The target is the antibiotic biosynthesis monooxygenase from Vibrio, and the binder is a nanobody; residues are numbered sequentially along each chain as shown.

Target sequence: MDTVTLTGYIIVPSKQLAQVRAAMVRHIQLTRQESGCLSFTISQDQANPQKFYVNESFVDKAAFEFHQSRVKRSYWGRVSQDVERHYKINGLDGDKSNNKDR

Starting binder sequence: QVQLVESGGGLAKPGGSLRLSCVATGTISSIFLYGWYRQAPGKDRELVAEILSSGRTYYADSVKGRFTISRDDAKNAVYLQMSDLKSEDTAVYYCNIDEYLVRDGILKQRSYWGQGTRVTVSS

Every structure and every outcome described here was computed, and none was measured in an assay.

In trial 1, the mutation was Leu52→Asp, in CDR2 of the binder. With this mutant, binding to the target was predicted to be enhanced, and it became the current lead. Leu52 had rested against Ser69 of the target. Asp52 came close to the target's Glu65, a pairing of like charges that should not help by itself. Elsewhere, the binder's Gln109 gained a hydrogen bond to Gln68 of the target, which may have contributed. The contacts do not fully explain the gain.

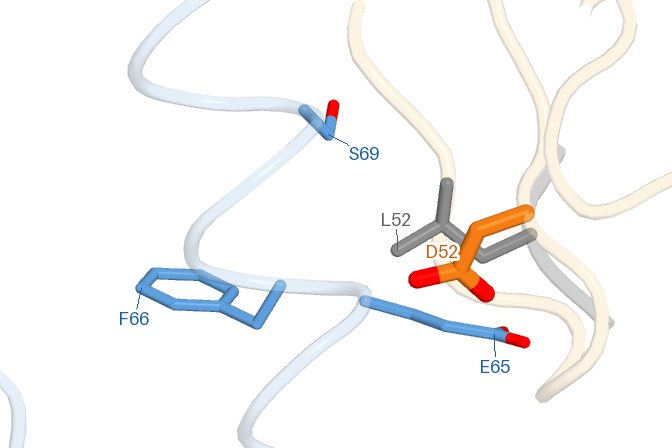
Close-up of Leu52→Asp, with the old side chain in gray, the new one in orange, and the target's Glu65, Phe66 and Ser69 in blue. Throughout, dashed lines are the polar contacts of just the one model drawn; the text follows the consensus of the predictions, so the two can differ.

In trial 2, the mutation was Tyr58→Trp, also in CDR2. According to the prediction, it made the binder no better or worse at holding the target, so the current lead stayed as it was. Tyr58 lay against the target's Arg73, and Trp58 did the same. One large aromatic ring had replaced another against the same arginine, which probably explains why so little changed.

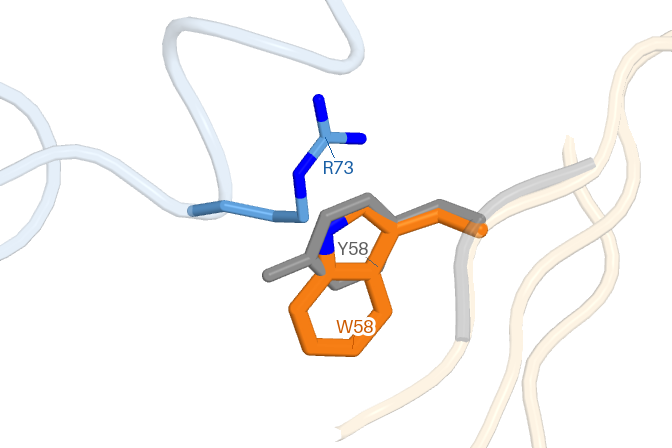
Close-up of Tyr58→Trp beside the target's Arg73.

In trial 3, two CDR3 mutations were made together, Val102→Ala + Leu107→Ile. The pair was predicted to make the binder hold the target far worse, and it was not carried forward. In the current lead, Val102 touched the target's Ile89 and Asp93, while Leu107 packed against Tyr87 and Ile89 and shared a backbone-to-backbone hydrogen bond with Tyr87. For the double mutant, neither residue could be placed reliably against the target. Alanine offers less nonpolar surface than valine, which may have mattered, but the trial cannot divide the loss between the two changes.

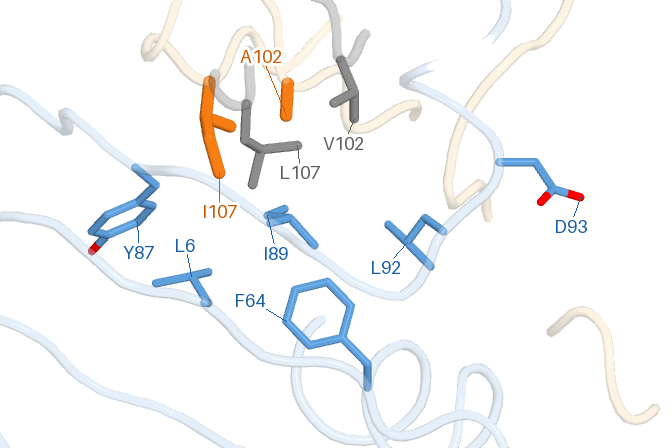
Close-up of Val102→Ala and Leu107→Ile, with target residues including Tyr87, Ile89 and Asp93.

In trial 4, the mutations were Glu50→Tyr + Asp104→Glu, the first in CDR2 and the second in CDR3. Their combined effect on binding was predicted to be strongly unfavorable, and the current lead was kept. Glu50 had formed a salt bridge with the target's Arg73 and a hydrogen bond to Ser69; Tyr50 only lay against Ser69. Position 104 had made slight contact with the target's Lys88 and now made none that lasted. The binder also shifted on the target. A likely reason for the loss is that tyrosine carries no negative charge to pair with Arg73.

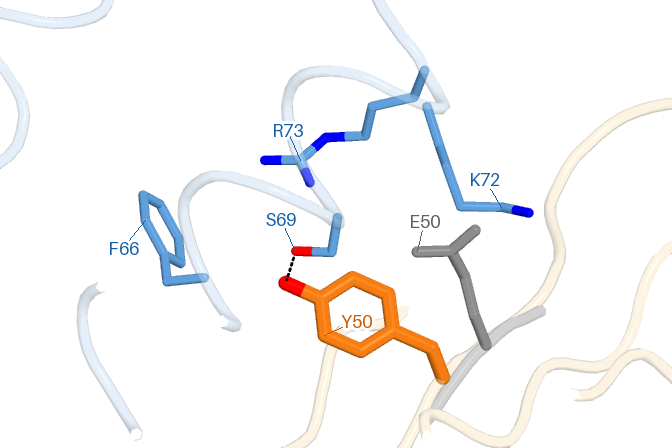
Close-up of Glu50→Tyr, with the target's Phe66, Ser69, Lys72 and Arg73.

In trial 5, the mutations were Glu50→Asp + Asp104→Glu. Judged against the current lead, the pair conferred improved predicted binding to the target, and both changes were carried forward. Asp50 kept the salt bridge with the target's Arg73, though it lost the hydrogen bond to Ser69. Glu104 again had no steady contact. In CDR3, Asp98 now also packed against Lys72, and Tyr100 gained a hydrogen bond to Lys61. The gain belongs to the pair, but trials 4 and 5 differed only at position 50. The gap between them therefore points to an acid being preferred over tyrosine opposite Arg73.

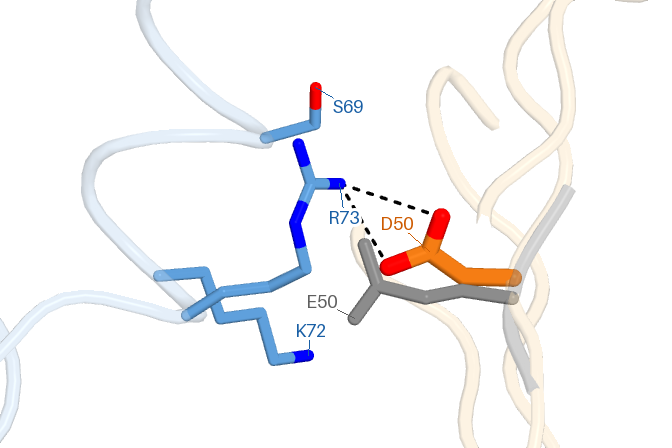
Close-up of Glu50→Asp, with the target's Ser69, Lys72 and Arg73.

In trial 6, the mutation was Phe32→Ile, in CDR1. With this mutant, binding to the target was predicted to be preserved, and the current lead did not change. Phe32 had covered the target's Glu65 and Gln68, whereas Ile32 reached only Gln68. Tyr100 lost its hydrogen bond to Lys61 and came to rest against Phe64. Isoleucine is smaller than phenylalanine but still nonpolar, which may be why the exchange was tolerated.

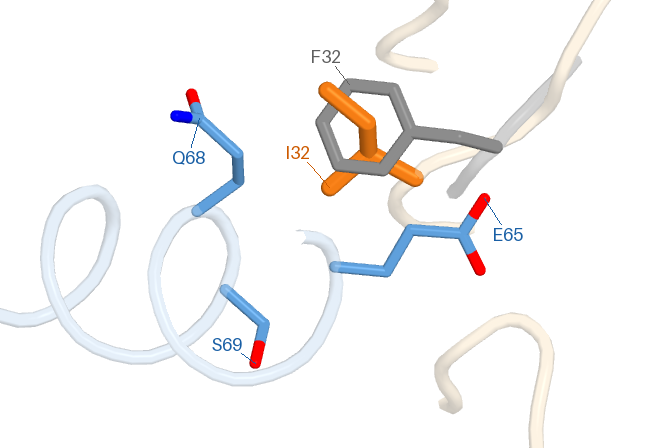
Close-up of Phe32→Ile, with the target's Glu65, Gln68 and Ser69.

In trial 7, the mutation was Gly105→Tyr, in CDR3. According to the prediction, it made the binder no better or worse at holding the target, and it was not adopted. Gly105 has no side chain to offer; its contribution was a backbone-to-backbone hydrogen bond with the target's Ile89. Tyr105 kept that bond and added contact with Asn90. The new ring apparently brought little net benefit, perhaps because the bond that mattered was already in place.

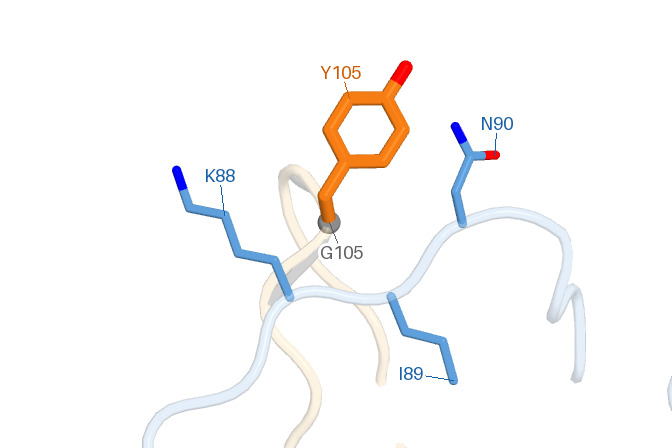
Close-up of Gly105→Tyr, with the target's Lys88, Ile89 and Asn90.

In trial 8, the mutation was Gln109→Phe, near the end of CDR3. It was predicted to make the binder hold the target better, and it became part of the current lead. Gln109 had formed a hydrogen bond to the target's Gln68. Phe109 gave that up and packed against Phe64, Gln68 and Tyr87. Phe32 gained contact with Ser69, including a hydrogen bond from its backbone, while Leu47 lost its contact with Arg73. Tyr100 again exchanged its bond to Lys61 for contact with Phe64. An aromatic side chain probably suits the ring-bearing Phe64 and Tyr87 better than a polar amide does.

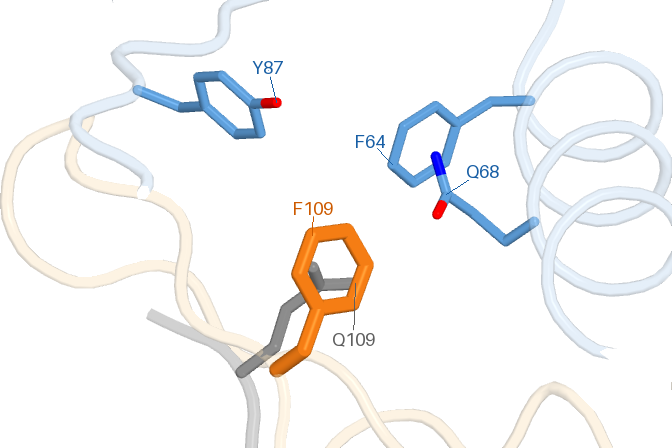
Close-up of Gln109→Phe, with the target's Phe64, Gln68 and Tyr87.

In trial 9, the mutation was Tyr58→Phe, in CDR2. Its predicted effect on binding was null, and the current lead stood. Phe58 lay against the target's Arg73 just as Tyr58 had. The two side chains differ by a single hydroxyl, which appears to add little here. Together with the tryptophan of trial 2, this suggests that position 58 needs an aromatic face more than any particular aromatic residue.

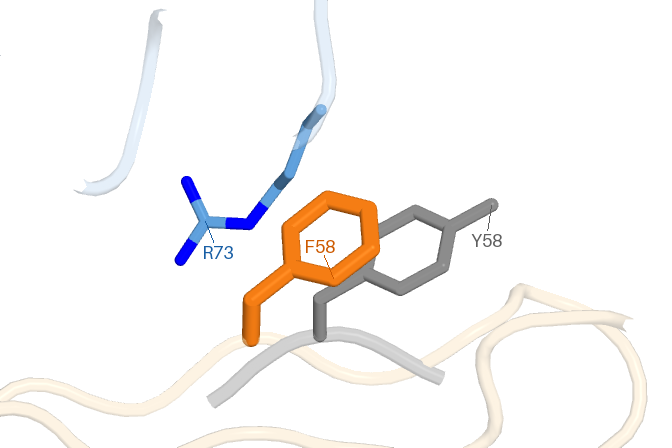
Close-up of Tyr58→Phe beside the target's Arg73.

In trial 10, the mutations were Ser53→Lys in CDR2 + Leu107→Asp in CDR3. Judged against the current lead, the pair conferred far weaker predicted binding, and it was dropped. Ser53 had formed a hydrogen bond to the target's Glu65. Leu107 had sat against Phe64, Tyr87 and Ile89, with its backbone bonded to that of Tyr87. Neither replacement could be placed with confidence. A charged aspartate is a poor match for those largely nonpolar neighbors, a plausible cause, although the share due to Lys53 remains unknown.

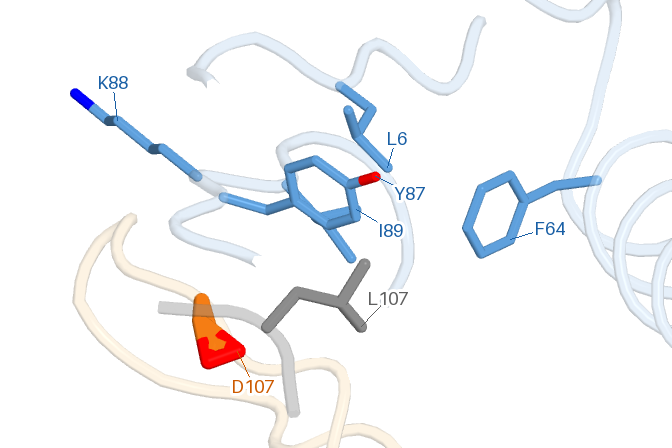
Close-up of Leu107→Asp, with target residues including Phe64, Tyr87 and Ile89.

In trial 11, the mutation was Glu104→Gln, in CDR3. With this mutant, binding to the target was predicted to be preserved, and the current lead was retained. Glu104 had no steady contact with the target, and Gln104 made only slight contact with Asn99 and Arg102. The hydrogen bond from the backbone of Phe32 to Ser69 disappeared. Removing a charge probably mattered little at a position that hardly engages the target.

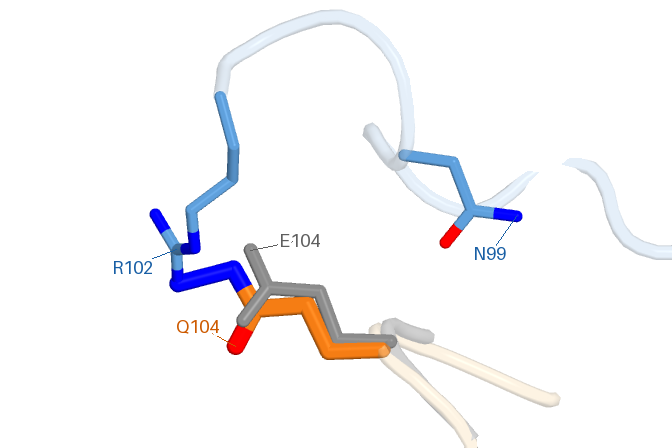
Close-up of Glu104→Gln, with the target's Asn99 and Arg102.

In trial 12, the mutations were Asp98→Lys + Tyr100→Leu, both in CDR3. According to the prediction, together they made the binder worse at holding the target, and neither was kept. Asp98 had formed a salt bridge with the target's Lys72; Lys98 merely lay against it. Tyr100 had touched Phe64, Glu65 and Leu92 and bonded to Glu65, whereas Leu100 kept only Phe64. Asn96 also lost its hydrogen bond to Lys72, and Tyr58 its contact with Arg73. Placing lysine beside lysine swaps attraction for repulsion, a likely part of the loss, but the two changes were not tested apart.

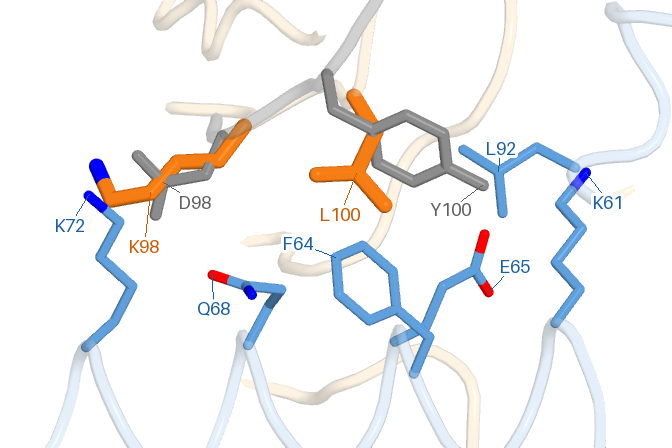
Close-up of Asp98→Lys and Tyr100→Leu, with target residues including Phe64, Glu65, Lys72 and Leu92.

In trial 13, the mutation was Asp52→Glu, in CDR2. It was predicted to make the binder hold the target no differently, so Asp52 remained. Asp52 had made only slight contact with the target, while Glu52 lay against Phe66 and Ser69 and formed a hydrogen bond to Ser69. Against this, Phe32 lost its contacts with Ser69, and Leu33 its contact with Lys72. These gains and losses may roughly cancel.

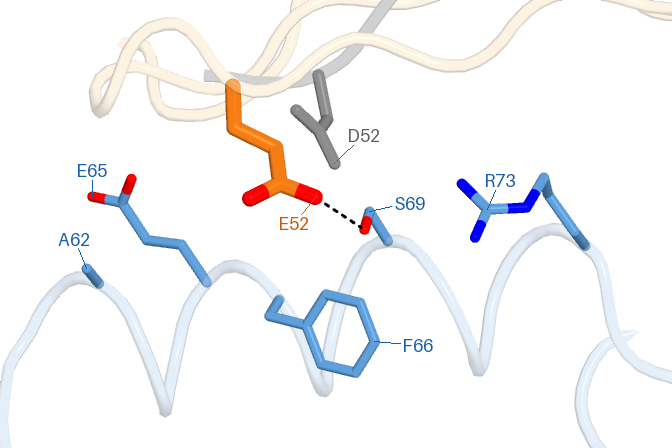
Close-up of Asp52→Glu, with target residues including Phe66, Ser69 and Arg73.

In trial 14, the mutation was Tyr100→Phe, in CDR3. Its predicted effect on binding was null, and the current lead was unchanged. Phe100 lost the hydrogen bond to the target's Glu65 but stayed against Phe64, Glu65 and Leu92 and added Gln68. The binder shifted somewhat, and Phe32 lost its contacts with Ser69. The aromatic ring seems to count for more here than the hydroxyl.

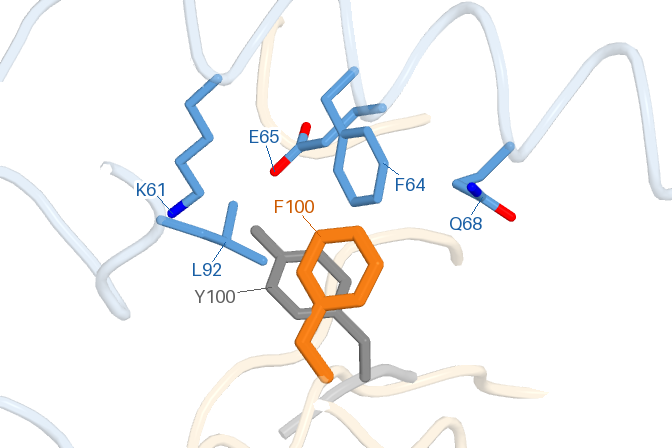
Close-up of Tyr100→Phe, with target residues including Phe64, Glu65, Gln68 and Leu92.

In trial 15, the mutation was Phe32→Gln, in CDR1. Judged against the current lead, it conferred diminished predicted binding to the target, and Phe32 was kept. Gln32 still touched the target's Glu65 and Gln68 but lost Ser69, along with the backbone hydrogen bond there. Tyr100, Leu107 and Phe109 all lost contact with Phe64. Since isoleucine had been tolerated at this position, the polarity of glutamine is a reasonable suspect.

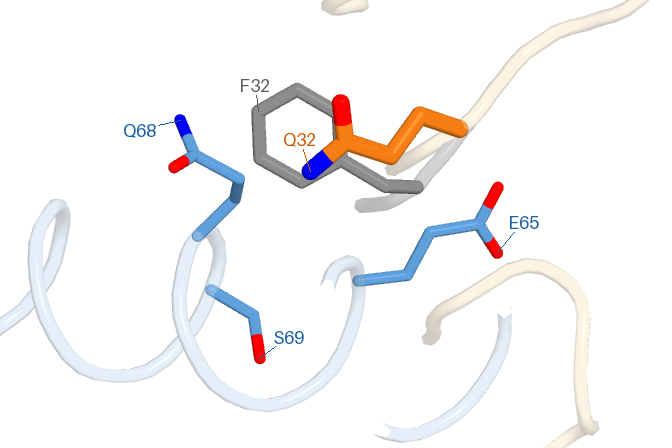
Close-up of Phe32→Gln, with the target's Glu65, Gln68 and Ser69.

In trial 16, the mutation was Leu33→Asp, in CDR1. With this mutant, binding to the target was predicted to be diminished, and the current lead held. Leu33 had lain against the target's Lys72. Asp33 stayed there and added a salt bridge, which on its own should have helped. The contacts do not explain the loss.

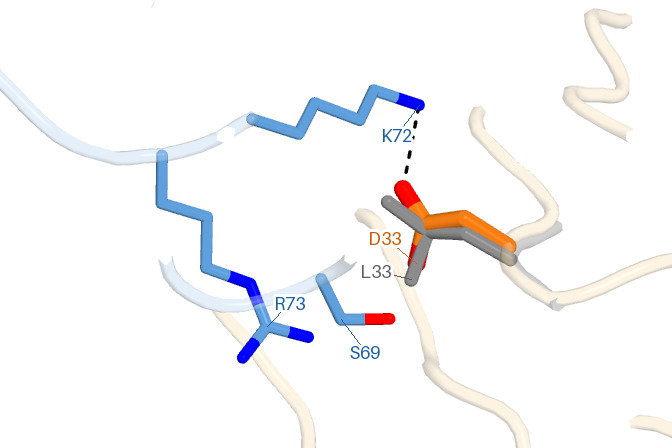
Close-up of Leu33→Asp, with the target's Ser69, Lys72 and Arg73.

In trial 17, the mutation was Asp50→Pro, in CDR2. According to the prediction, it made the binder worse at holding the target, and it was rejected. Asp50 had formed a salt bridge with the target's Arg73; Pro50 only grazed Ser69. The binder shifted, and Phe32 lost its contacts with Ser69. As with tyrosine in trial 4, the likely cost is the missing negative charge.

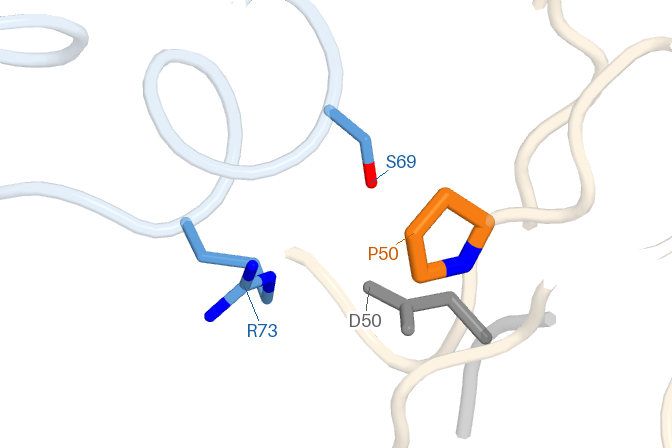
Close-up of Asp50→Pro, with the target's Ser69 and Arg73.

In trial 18, the mutation was Tyr100→Arg, in CDR3. It was predicted to make the binder hold the target far worse, and Tyr100 was retained. Arg100 formed a salt bridge with the target's Glu65 and kept contact with Leu92, but it lost Phe64 and came close to Lys61, which carries the same charge. The binder shifted, and Phe32 lost its contacts with Glu65 and Ser69. The loss of the aromatic ring, which phenylalanine had preserved, probably outweighed the new salt bridge.

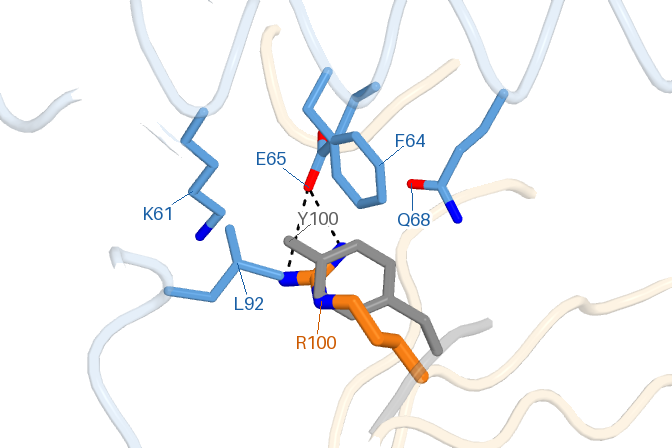
Close-up of Tyr100→Arg, with target residues including Lys61, Phe64, Glu65 and Leu92.

The overall best design was the lead established in trial 8, carrying Leu52→Asp, Glu50→Asp, Asp104→Glu and Gln109→Phe. It was predicted to bind far better than the starting design.

Final binder sequence: QVQLVESGGGLAKPGGSLRLSCVATGTISSIFLYGWYRQAPGKDRELVADIDSSGRTYYADSVKGRFTISRDDAKNAVYLQMSDLKSEDTAVYYCNIDEYLVREGILKFRSYWGQGTRVTVSS

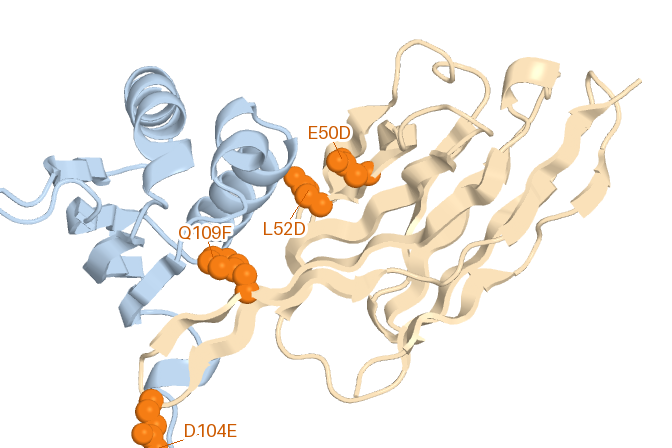
The whole final complex, with the target in pale blue, the binder in pale orange, and the side chains that differ from the start as orange spheres.

For this target, the predictions favor a binder that combines nonpolar contact with well-placed negative charge. Around the target's Phe64, Tyr87 and Ile89, they favor an aromatic residue at 109 and support keeping Leu107 and Val102, though those two were changed only in pairs. At 100 they favor an aromatic ring, with or without its hydroxyl, and disfavor arginine. At 58, any of the three aromatic residues tried serves against Arg73. At 32, a nonpolar side chain is preferred to glutamine.

Opposite the target's basic residues, the predictions favor an acid at 50 to pair with Arg73, and probably one at 98 to pair with Lys72, although the latter was tested only alongside a change at 100. At 52, aspartate improved on leucine and glutamate did equally well, for reasons the contacts leave unclear. Negative charge is not welcome everywhere, however: aspartate at 33 was unfavorable despite its salt bridge. Positions 104 and 105 tolerated the single changes tried, so they offer little leverage. The main things to avoid are losing the charge at 50, losing the ring at 100, and placing a polar residue at 32.